# Redesigning a minibinder against the septum formation inhibitor Maf

The target is the septum formation inhibitor Maf from Flavobacteriales, possibly one domain of it.

Target sequence: MLITADTIVWFNNSALGKPKNRNEAVNMIKYLSNNSHEVISSVCISTNKTQTIINESTKVYFEKLSDNDTTYYASNYDVLDRAGSYGIQDYIGYLGISRIDGCYNNVLGFPTSLFCKTINKMKL

Starting minibinder: MLVLVRLRGRTYHALEFPVGDMTFVVVFPEGSMGPRPRVRAVYRRDYSDEEIEDLLREDGEAVLVIER

Predicted complex (target, then binder):
């Protein structure tokens, strides 16, 4: 069994990548501020007989974030290795993420609920 | 379940979940969890702790460890 997965942050009809530097991270978080976006994962599960592709989207809602809060977060947290420049489990999550619709673990980095259901159905 | 995984004295955040007779562990690079553009799966029996750490460092992405 071979498994590959990709996760993107989807906003305004484009994928947000990792920021190149902390100033880009500040701008990206300001862009997401007071808006909702999607965290979209695609998982491909390949066997010698079949290939199964699953997709999971989780909608994430940000409150309006002040410039000070955004700058503080981007300066003091590991934002450069994350698509969308944030982690829901960090300072910004408890300060500014008011709601999610979907799988929490998908926002953390892997769509565990749909993945587990899919693997169970495959009887591997 | 959120767990800590120890590889050669280093500690990593991970998501551990069983499905049937398999256990899946999504190991995140040092730092914290969050969306990653790539997750690569490996079987635990085929990879040493050092090789898993090499994947975490080299790709900067999460590693899905499969154990049966």
């Amino acid at each position: 069994m071979l498994i590959t997965a990709d996760t993107i942050v989807w906003f305004n009809n484009s994928a947000l990548g990792k920021p190149k530097n902390r100033n880009e991270a500040v701008n990206m978080i300001k862009y997401l501020s007071n808006n909702s976006h999607e965290v979209i994962s695609s998982v491909c599960i390949s066997t010698n007989k079949t290939q199964t592709i699953i997709n999971e989207s989780t909608k994430v809602y940000f409150e309006k974030l002040s410039d000070n809060d955004t700058t503080y977060y981007a300066s003091n947290y590991d934002v450069l290795d994350r698509a969308g420049s944030y982690g829901i489990q960090d300072y910004i999550g408890y300060l500014g993420i008011s709601r999610i619709d979907g799988c929490y673990n998908n926002v953390l980095g892997f769509p565990t609920s749909l993945f587990c259901k899919t693997i169970n159905k495959m009887k591997l | 379940m959120l767990v800590l995984v120890r590889l050669r004295g280093r500690t990593y955040h991970a998501l551990e979940f069983p499905v049937g007779d398999m256990t899946f562990v999504v190991v995140f690079p040092e730092g914290s969890m969050g969306p990653r553009p790539r997750v690569r799966a490996v079987y635990r029996r085929d990879y040493s702790d050092e090789e898993i750490e090499d994947l975490l460092r080299e790709d900067g992405e999460a590693v899905l460890v499969i154990e049966r």

Structures and outcomes alike come from computation: each result below is a modelled shift in binding, not one observed in an experiment.

Trial 1. The first candidate had asparagine in place of Arg38, in a loop, and valine in place of Leu64, on the last strand. It was a poorer predicted binder than the starting design, which remained the incumbent. Leu64 had packed against the target's Ile3 and Phe110, whereas Val64 only grazed Phe110, perhaps because the smaller side chain reached less of this greasy patch. Residue 38 touched the target's Ala5 and Asp6 lightly before and after. Elsewhere, the binder's Tyr43 lost its side-chain hydrogen bond to the backbone of the target's Met1. The pair was tested together, so neither replacement can be blamed alone.

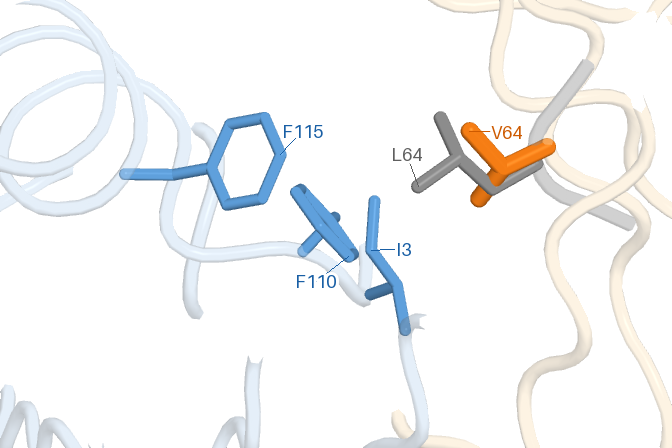
Valine in place of Leu64, with the target's Ile3, Phe110 and Phe115; the old side chain is gray, the new one orange and the target's residues blue. The close-ups each come from a single predicted structure, whose polar contacts are dashed; only those that persist from model to model count as bonds in the text.

Trial 2. Arginine in place of Tyr43, on the fourth strand, was combined with glutamine in place of Leu64. By the model, this candidate was less likely to bind than the incumbent, still the starting design. Tyr43 had packed on the target's Met1 and hydrogen-bonded to its backbone, while Leu64 covered Ile3 and Phe110. The model gave no trustworthy placement for the new side chains, so their contacts are unknown. Polar glutamine is probably a weak match for the greasy surface at Ile3 and Phe110.

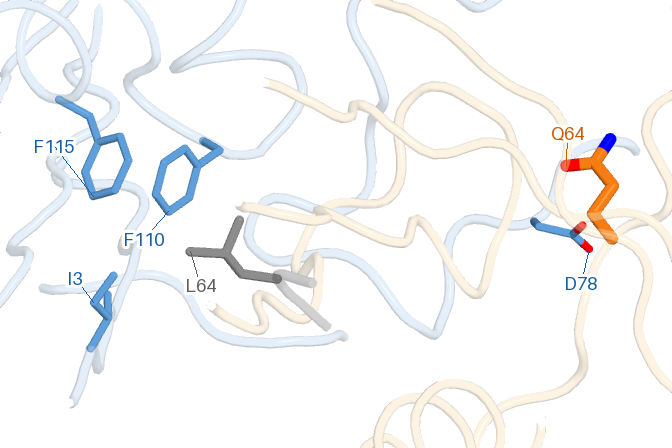
Glutamine in place of Leu64, laid onto the earlier design's pose, near the target's Ile3, Asp78, Phe110 and Phe115.

Trial 3. Two loop positions changed: arginine in place of Gly31 and arginine in place of Pro37. The candidate scored above the incumbent and replaced it, so both arginines were carried forward. Gly31 had only brushed the target's Asp78; Arg31 formed a salt bridge with it. Pro37 had packed on the target's Lys18; Arg37 instead packed on Asp6 and Ile8 and formed a salt bridge with Asp6. Placing positive charge beside two acidic residues is the likely benefit, though the split between the two is unknown. Nearby, the binder's Arg38 gained backbone hydrogen bonds to Ala5 and Asp6.

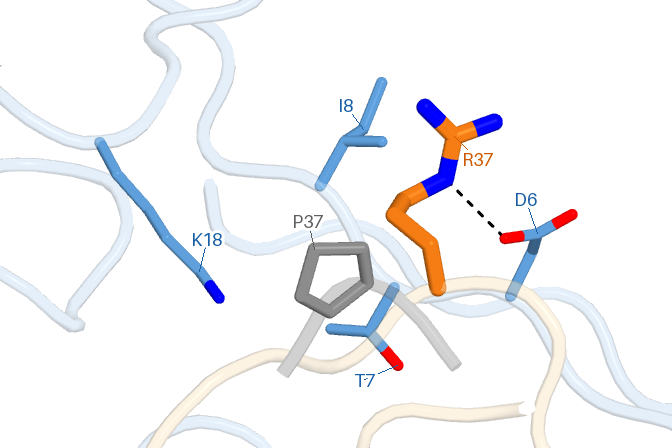
Arginine in place of Pro37, with the target's Asp6, Thr7, Ile8 and Lys18.

Trial 4. Four replacements came together: tyrosine for Gly34, aspartate for Arg36, phenylalanine for Arg38 and tryptophan for Leu64. The candidate was a far poorer predicted binder, and the incumbent stayed. Gly34 had paired backbone to backbone with the target's Leu108, and Arg36 had held Asp81 through a salt bridge. No reliable pose emerged for the new residues. Aspartate would put negative charge near Asp81, a plausible part of the problem, but the four effects cannot be separated.

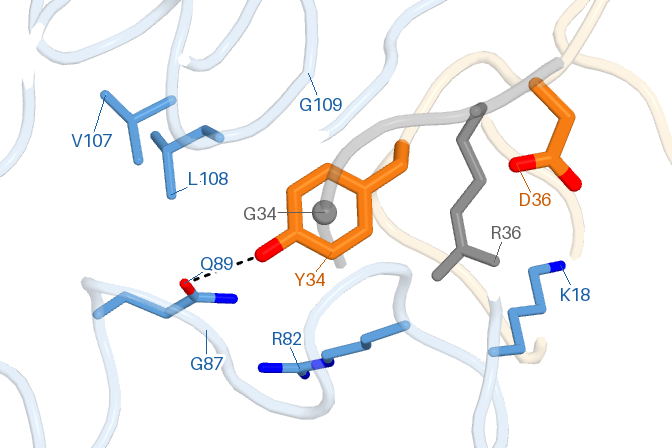
Aspartate in place of Arg36 and tyrosine in place of Gly34, near the target's Lys18, Arg82, Gln89, Leu108 and Gly109.

Trial 5. Arginine in place of Phe17, on the second strand, was tested alone. It was computed to be strongly unfavorable, so Phe17 was kept. That phenylalanine packed on the target's Phe110, Thr112, Phe115 and Cys116. Arg17 had no dependable placement, but a charged side chain probably sits poorly in so greasy a setting.

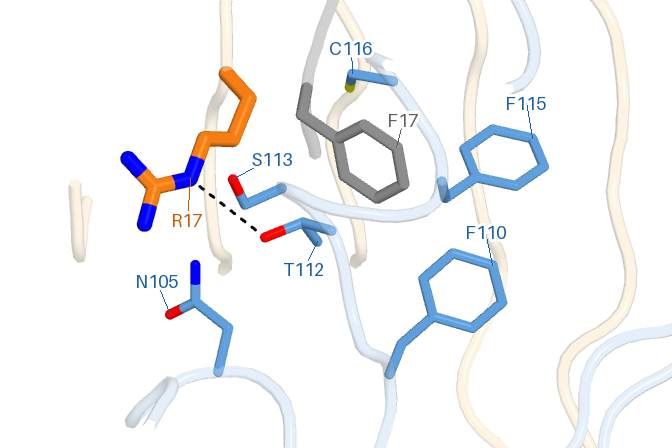
Arginine in place of Phe17, with the target's Asn105, Phe110, Thr112, Phe115 and Cys116.

Trial 6. Lysine in place of Leu15, on the second strand, joined leucine in place of Arg38. This candidate scored far below the incumbent, which was unchanged. Leu15 had packed on the target's Asn105 and Leu108, and the backbone of Arg38 had bonded to Ala5 and Asp6. The new pose was too uncertain to compare. Lysine's charge may be costly against Leu108, but the pairing leaves the blame open.

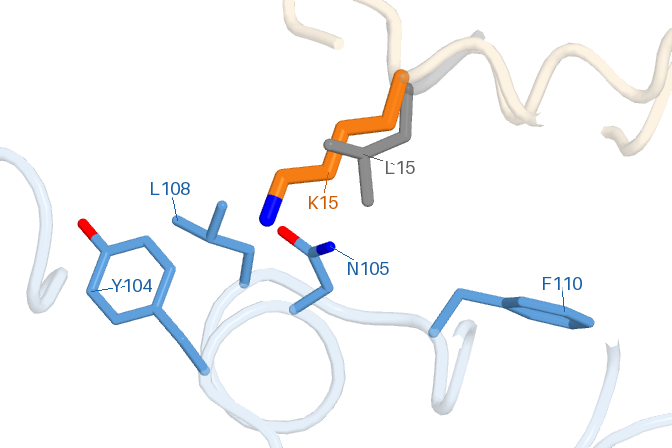
Lysine in place of Leu15, laid onto the earlier design's pose, near the target's Tyr104, Asn105, Leu108 and Phe110.

Trial 7. Serine replaced Val19, tryptophan Gly34, lysine Arg38 and leucine Arg68. By the model, the candidate was much less likely to bind, and none of the four was kept. Val19 had packed on the target's Cys116, Ile119 and Asn120, Gly34 had paired with the backbone of Leu108, and Arg68 had hydrogen-bonded to the backbone of Leu124. With no firm pose, the new contacts are unknown. Tryptophan's bulk may not fit where glycine lay close to the target, though the other three changes could matter as much.

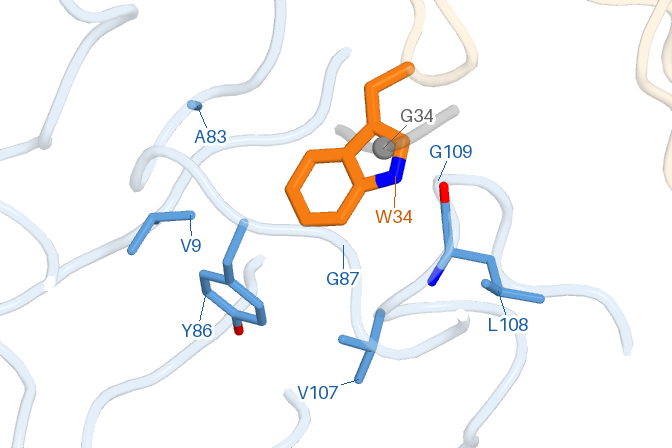
Tryptophan in place of Gly34, with the target's Val9, Ala83, Tyr86, Val107, Leu108 and Gly109.

Trial 8. Tyrosine in place of Arg36 was paired with aspartate in place of Arg37, which sits beside it in the loop. The result was a poorer predicted binder, and the incumbent held. Tyr36 kept the backbone pairing with the target's Thr7 but lost the salt bridge with Asp81. Asp37 lost the salt bridge with Asp6, gaining only a backbone pairing with Thr7. Swapping positive for negative charge beside Asp6 probably hurt, even though the binder's Arg31 picked up a salt bridge with Asp81.

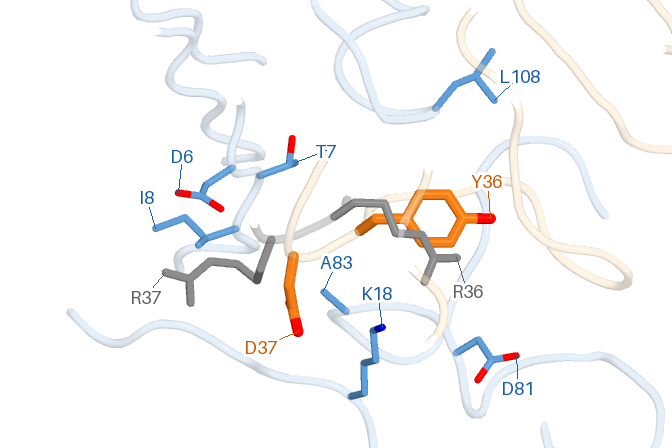
Tyrosine in place of Arg36 and aspartate in place of Arg37, near the target's Asp6, Thr7, Ile8, Lys18 and Asp81.

Trial 9. Tyrosine in place of Phe17 was another single replacement. It scored far below the incumbent, so phenylalanine stayed. Tyrosine keeps the aromatic ring and adds a hydroxyl group. No trusted pose shows where that group went, but its polarity may be unwelcome among the target's Phe110, Phe115 and Cys116.

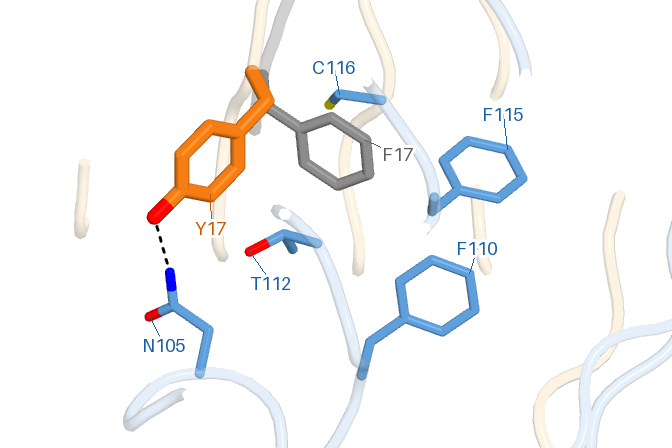
Tyrosine in place of Phe17, with the target's Asn105, Phe110, Thr112, Phe115 and Cys116.

Trial 10. Serine in place of Pro29 came with lysine in place of Arg38, both in loops. The pair was computed to be unfavorable, leaving the incumbent in place. Pro29 had only grazed the target's Asp81, and Ser29 made no lasting contact. Residue 38 lost its backbone hydrogen bonds to Ala5 and Asp6, though lysine preserved the positive charge. The binder's Arg36 also lost its salt bridge with Asp81. Those missing polar contacts may account for the drop, without showing which replacement caused it.

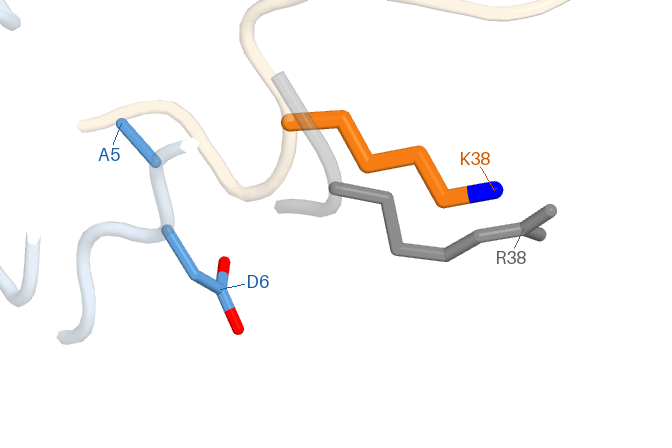
Lysine in place of Arg38, with the target's Ala5 and Asp6.

Trial 11. Glutamine in place of Pro29 was combined with phenylalanine in place of Leu64. The candidate was a far poorer predicted binder, and both original residues remained. Leu64 had packed on the target's Ile3 and Phe110. Phenylalanine is also greasy, so lost hydrophobicity is an unlikely cause; its larger ring may simply not fit. The pose was too unsure to test that idea.

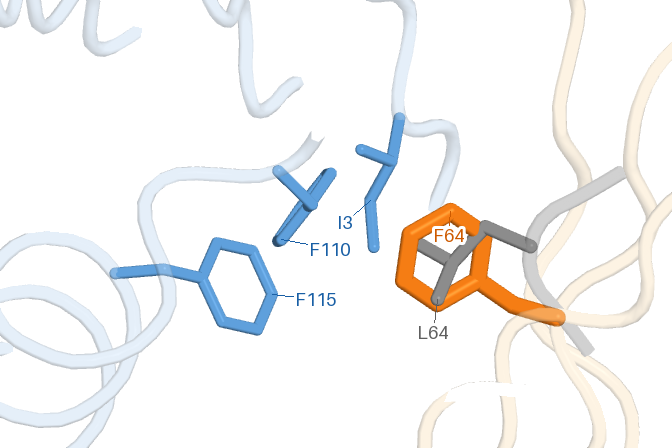
Phenylalanine in place of Leu64, with the target's Ile3, Phe110 and Phe115.

Trial 12. Methionine replaced Gly34, leucine Pro35, phenylalanine Arg36 and phenylalanine Arg68. This candidate was much less likely to bind, by the model, and the incumbent survived. Pro35 had packed on the target's Thr7 and Val9, while Arg36 had held Asp81. No new contacts could be assigned with confidence. Phenylalanine cannot replace arginine's salt bridge, one possible cost among four simultaneous changes.

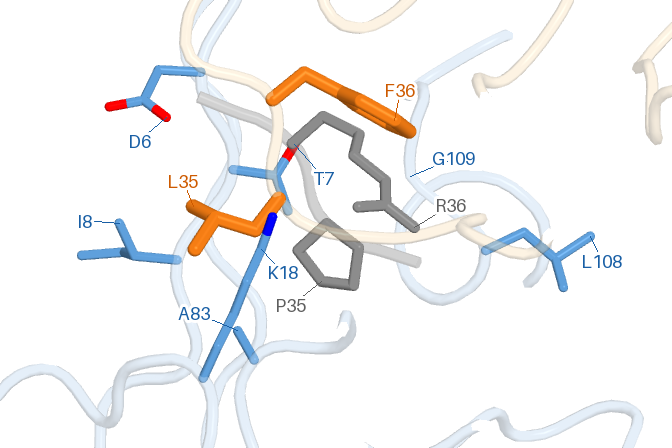
Leucine in place of Pro35 and phenylalanine in place of Arg36, near the target's Thr7, Ile8, Lys18, Leu108 and Gly109.

Trial 13. Asparagine in place of Glu30, in a loop, was tested alone. It was a better predicted binder and became the incumbent, carrying Asn30 forward with Arg31 and Arg37. Glu30 had made no lasting contact; Asn30 lightly touched the target's Asp81. Removing a negative charge near that acidic residue is a likely reason for the gain.

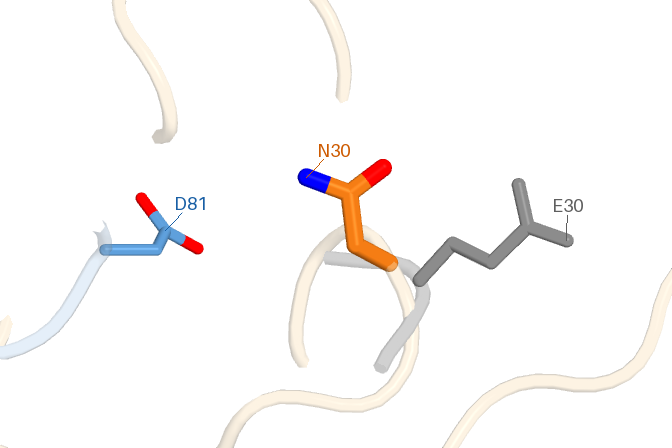
Asparagine in place of Glu30, with the target's Asp81.

Trial 14. Serine in place of Leu2, on the first strand, accompanied valine in place of Ile66, on the last. The candidate scored far below the incumbent, and neither was kept. Leu2 had packed on the target's Leu108, and Ile66 had lightly touched Met1 and Ile3; both replacements lost contact. Their smaller side chains probably reached too little of the target. The binder's Arg38 also lost its backbone bond to Asp6.

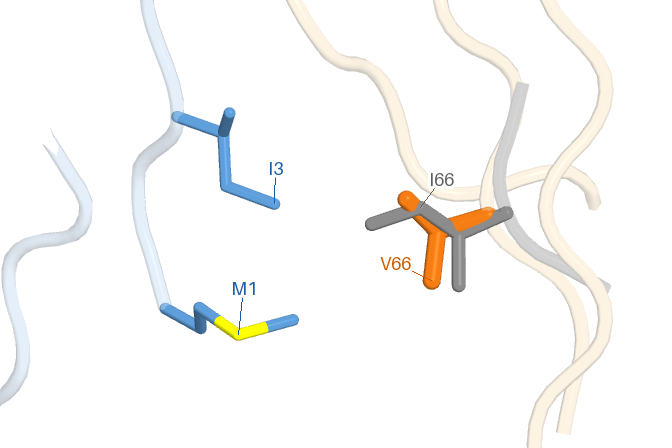
Valine in place of Ile66, with the target's Met1 and Ile3.

Trial 15. Glutamate replaced Leu2, histidine Arg36, serine Ala41 and glutamine Arg68. Together they were computed to be favorable, and all four entered the new incumbent. Glu2 still packed on the target's Leu108. His36 kept the backbone pairing with Thr7 but gave up Arg36's salt bridge with Asp81. On the fourth strand, Ser41 retained Ala41's packing and backbone pairing with Ile3 and added a side-chain hydrogen bond to Ile3's backbone. That extra bond may have helped, but the gain belongs to the set. Gln68 lost a light touch on Leu124.

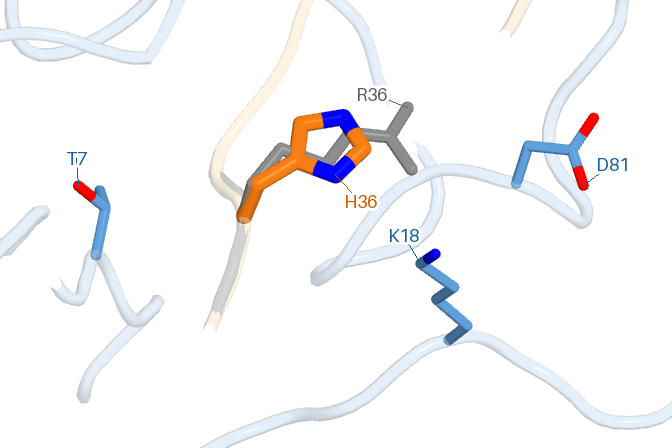
Histidine in place of Arg36, with the target's Thr7, Lys18 and Asp81.

Trial 16. Leucine replaced Phe24, phenylalanine Pro35, phenylalanine Val39 and valine Arg40. The candidate was a far poorer predicted binder, so the incumbent stood. Phe35 gained packing on the target's Val9, Val39, Ala83, Tyr86 and Val107, and Phe39 added Phe110. Against that, Leu24 lost Met1 and Ile3, and the binder's Arg37 lost its salt bridge with Asp6. Losing that charge pairing may have outweighed the added greasy contact, though the contacts do not settle it.

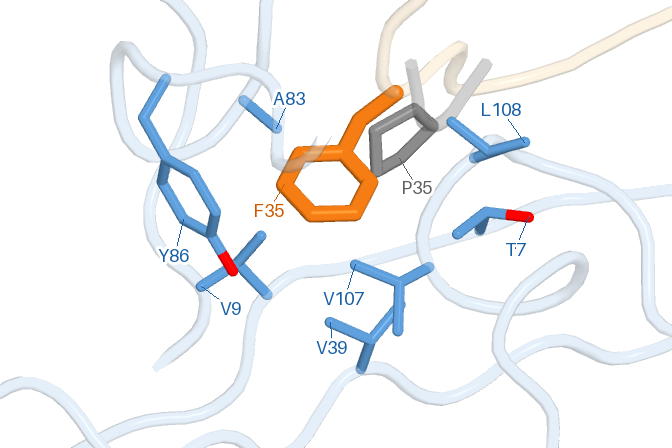
Phenylalanine in place of Pro35, with the target's Thr7, Val9, Val39, Ala83, Tyr86 and Val107.

The best design overall was the candidate from trial 15, a far better predicted binder than the starting design. It carries Glu2, Asn30, Arg31, His36, Arg37, Ser41 and Gln68.

Final design: MEVLVRLRGRTYHALEFPVGDMTFVVVFPNRSMGPHRRVRSVYRRDYSDEEIEDLLREDGEAVLVIEQ

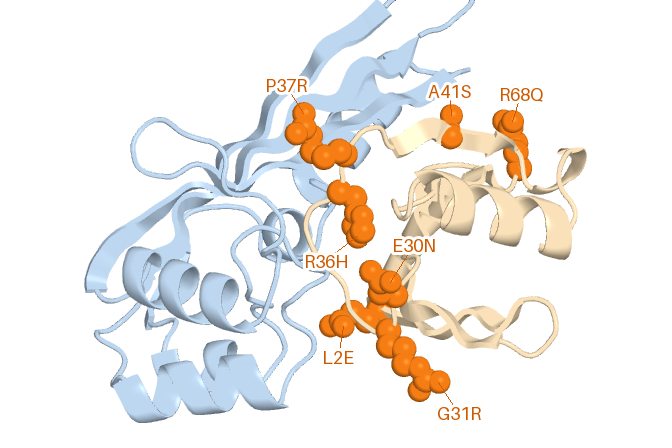
The whole final complex, with the target pale blue, the binder pale orange and the side chains that differ from the start shown as orange spheres.

What this target wants from a binder, as far as the predictions show, is a greasy core with well-placed charge around it. Phe17 is the clearest requirement: arginine and tyrosine each failed alone in the model, which favors a purely hydrophobic aromatic ring against Phe110, Phe115 and Cys116. Leu15, Val19, Phe24 and Leu64 extend that surface. At position 64, valine, glutamine, tryptophan and phenylalanine all appeared in losing combinations, so leucine's size and greasiness look suitable, though never proven in isolation.

Around the core, the predictions favor arginine at 37 beside the target's Asp6 and at 31 near Asp78, and asparagine rather than glutamate at 30, the only gain traced to a single replacement. Position 36 accepted arginine and histidine, while Ser41 suits the strand edge at Ile3. Gly34, Pro35 and Arg38 are best left alone, since every candidate that changed them did worse, always with other edits present. The things to avoid are polar or charged groups in the greasy core, negative charge facing Asp6 or Asp81, and added bulk in the 34–35 loop, the last with more doubt.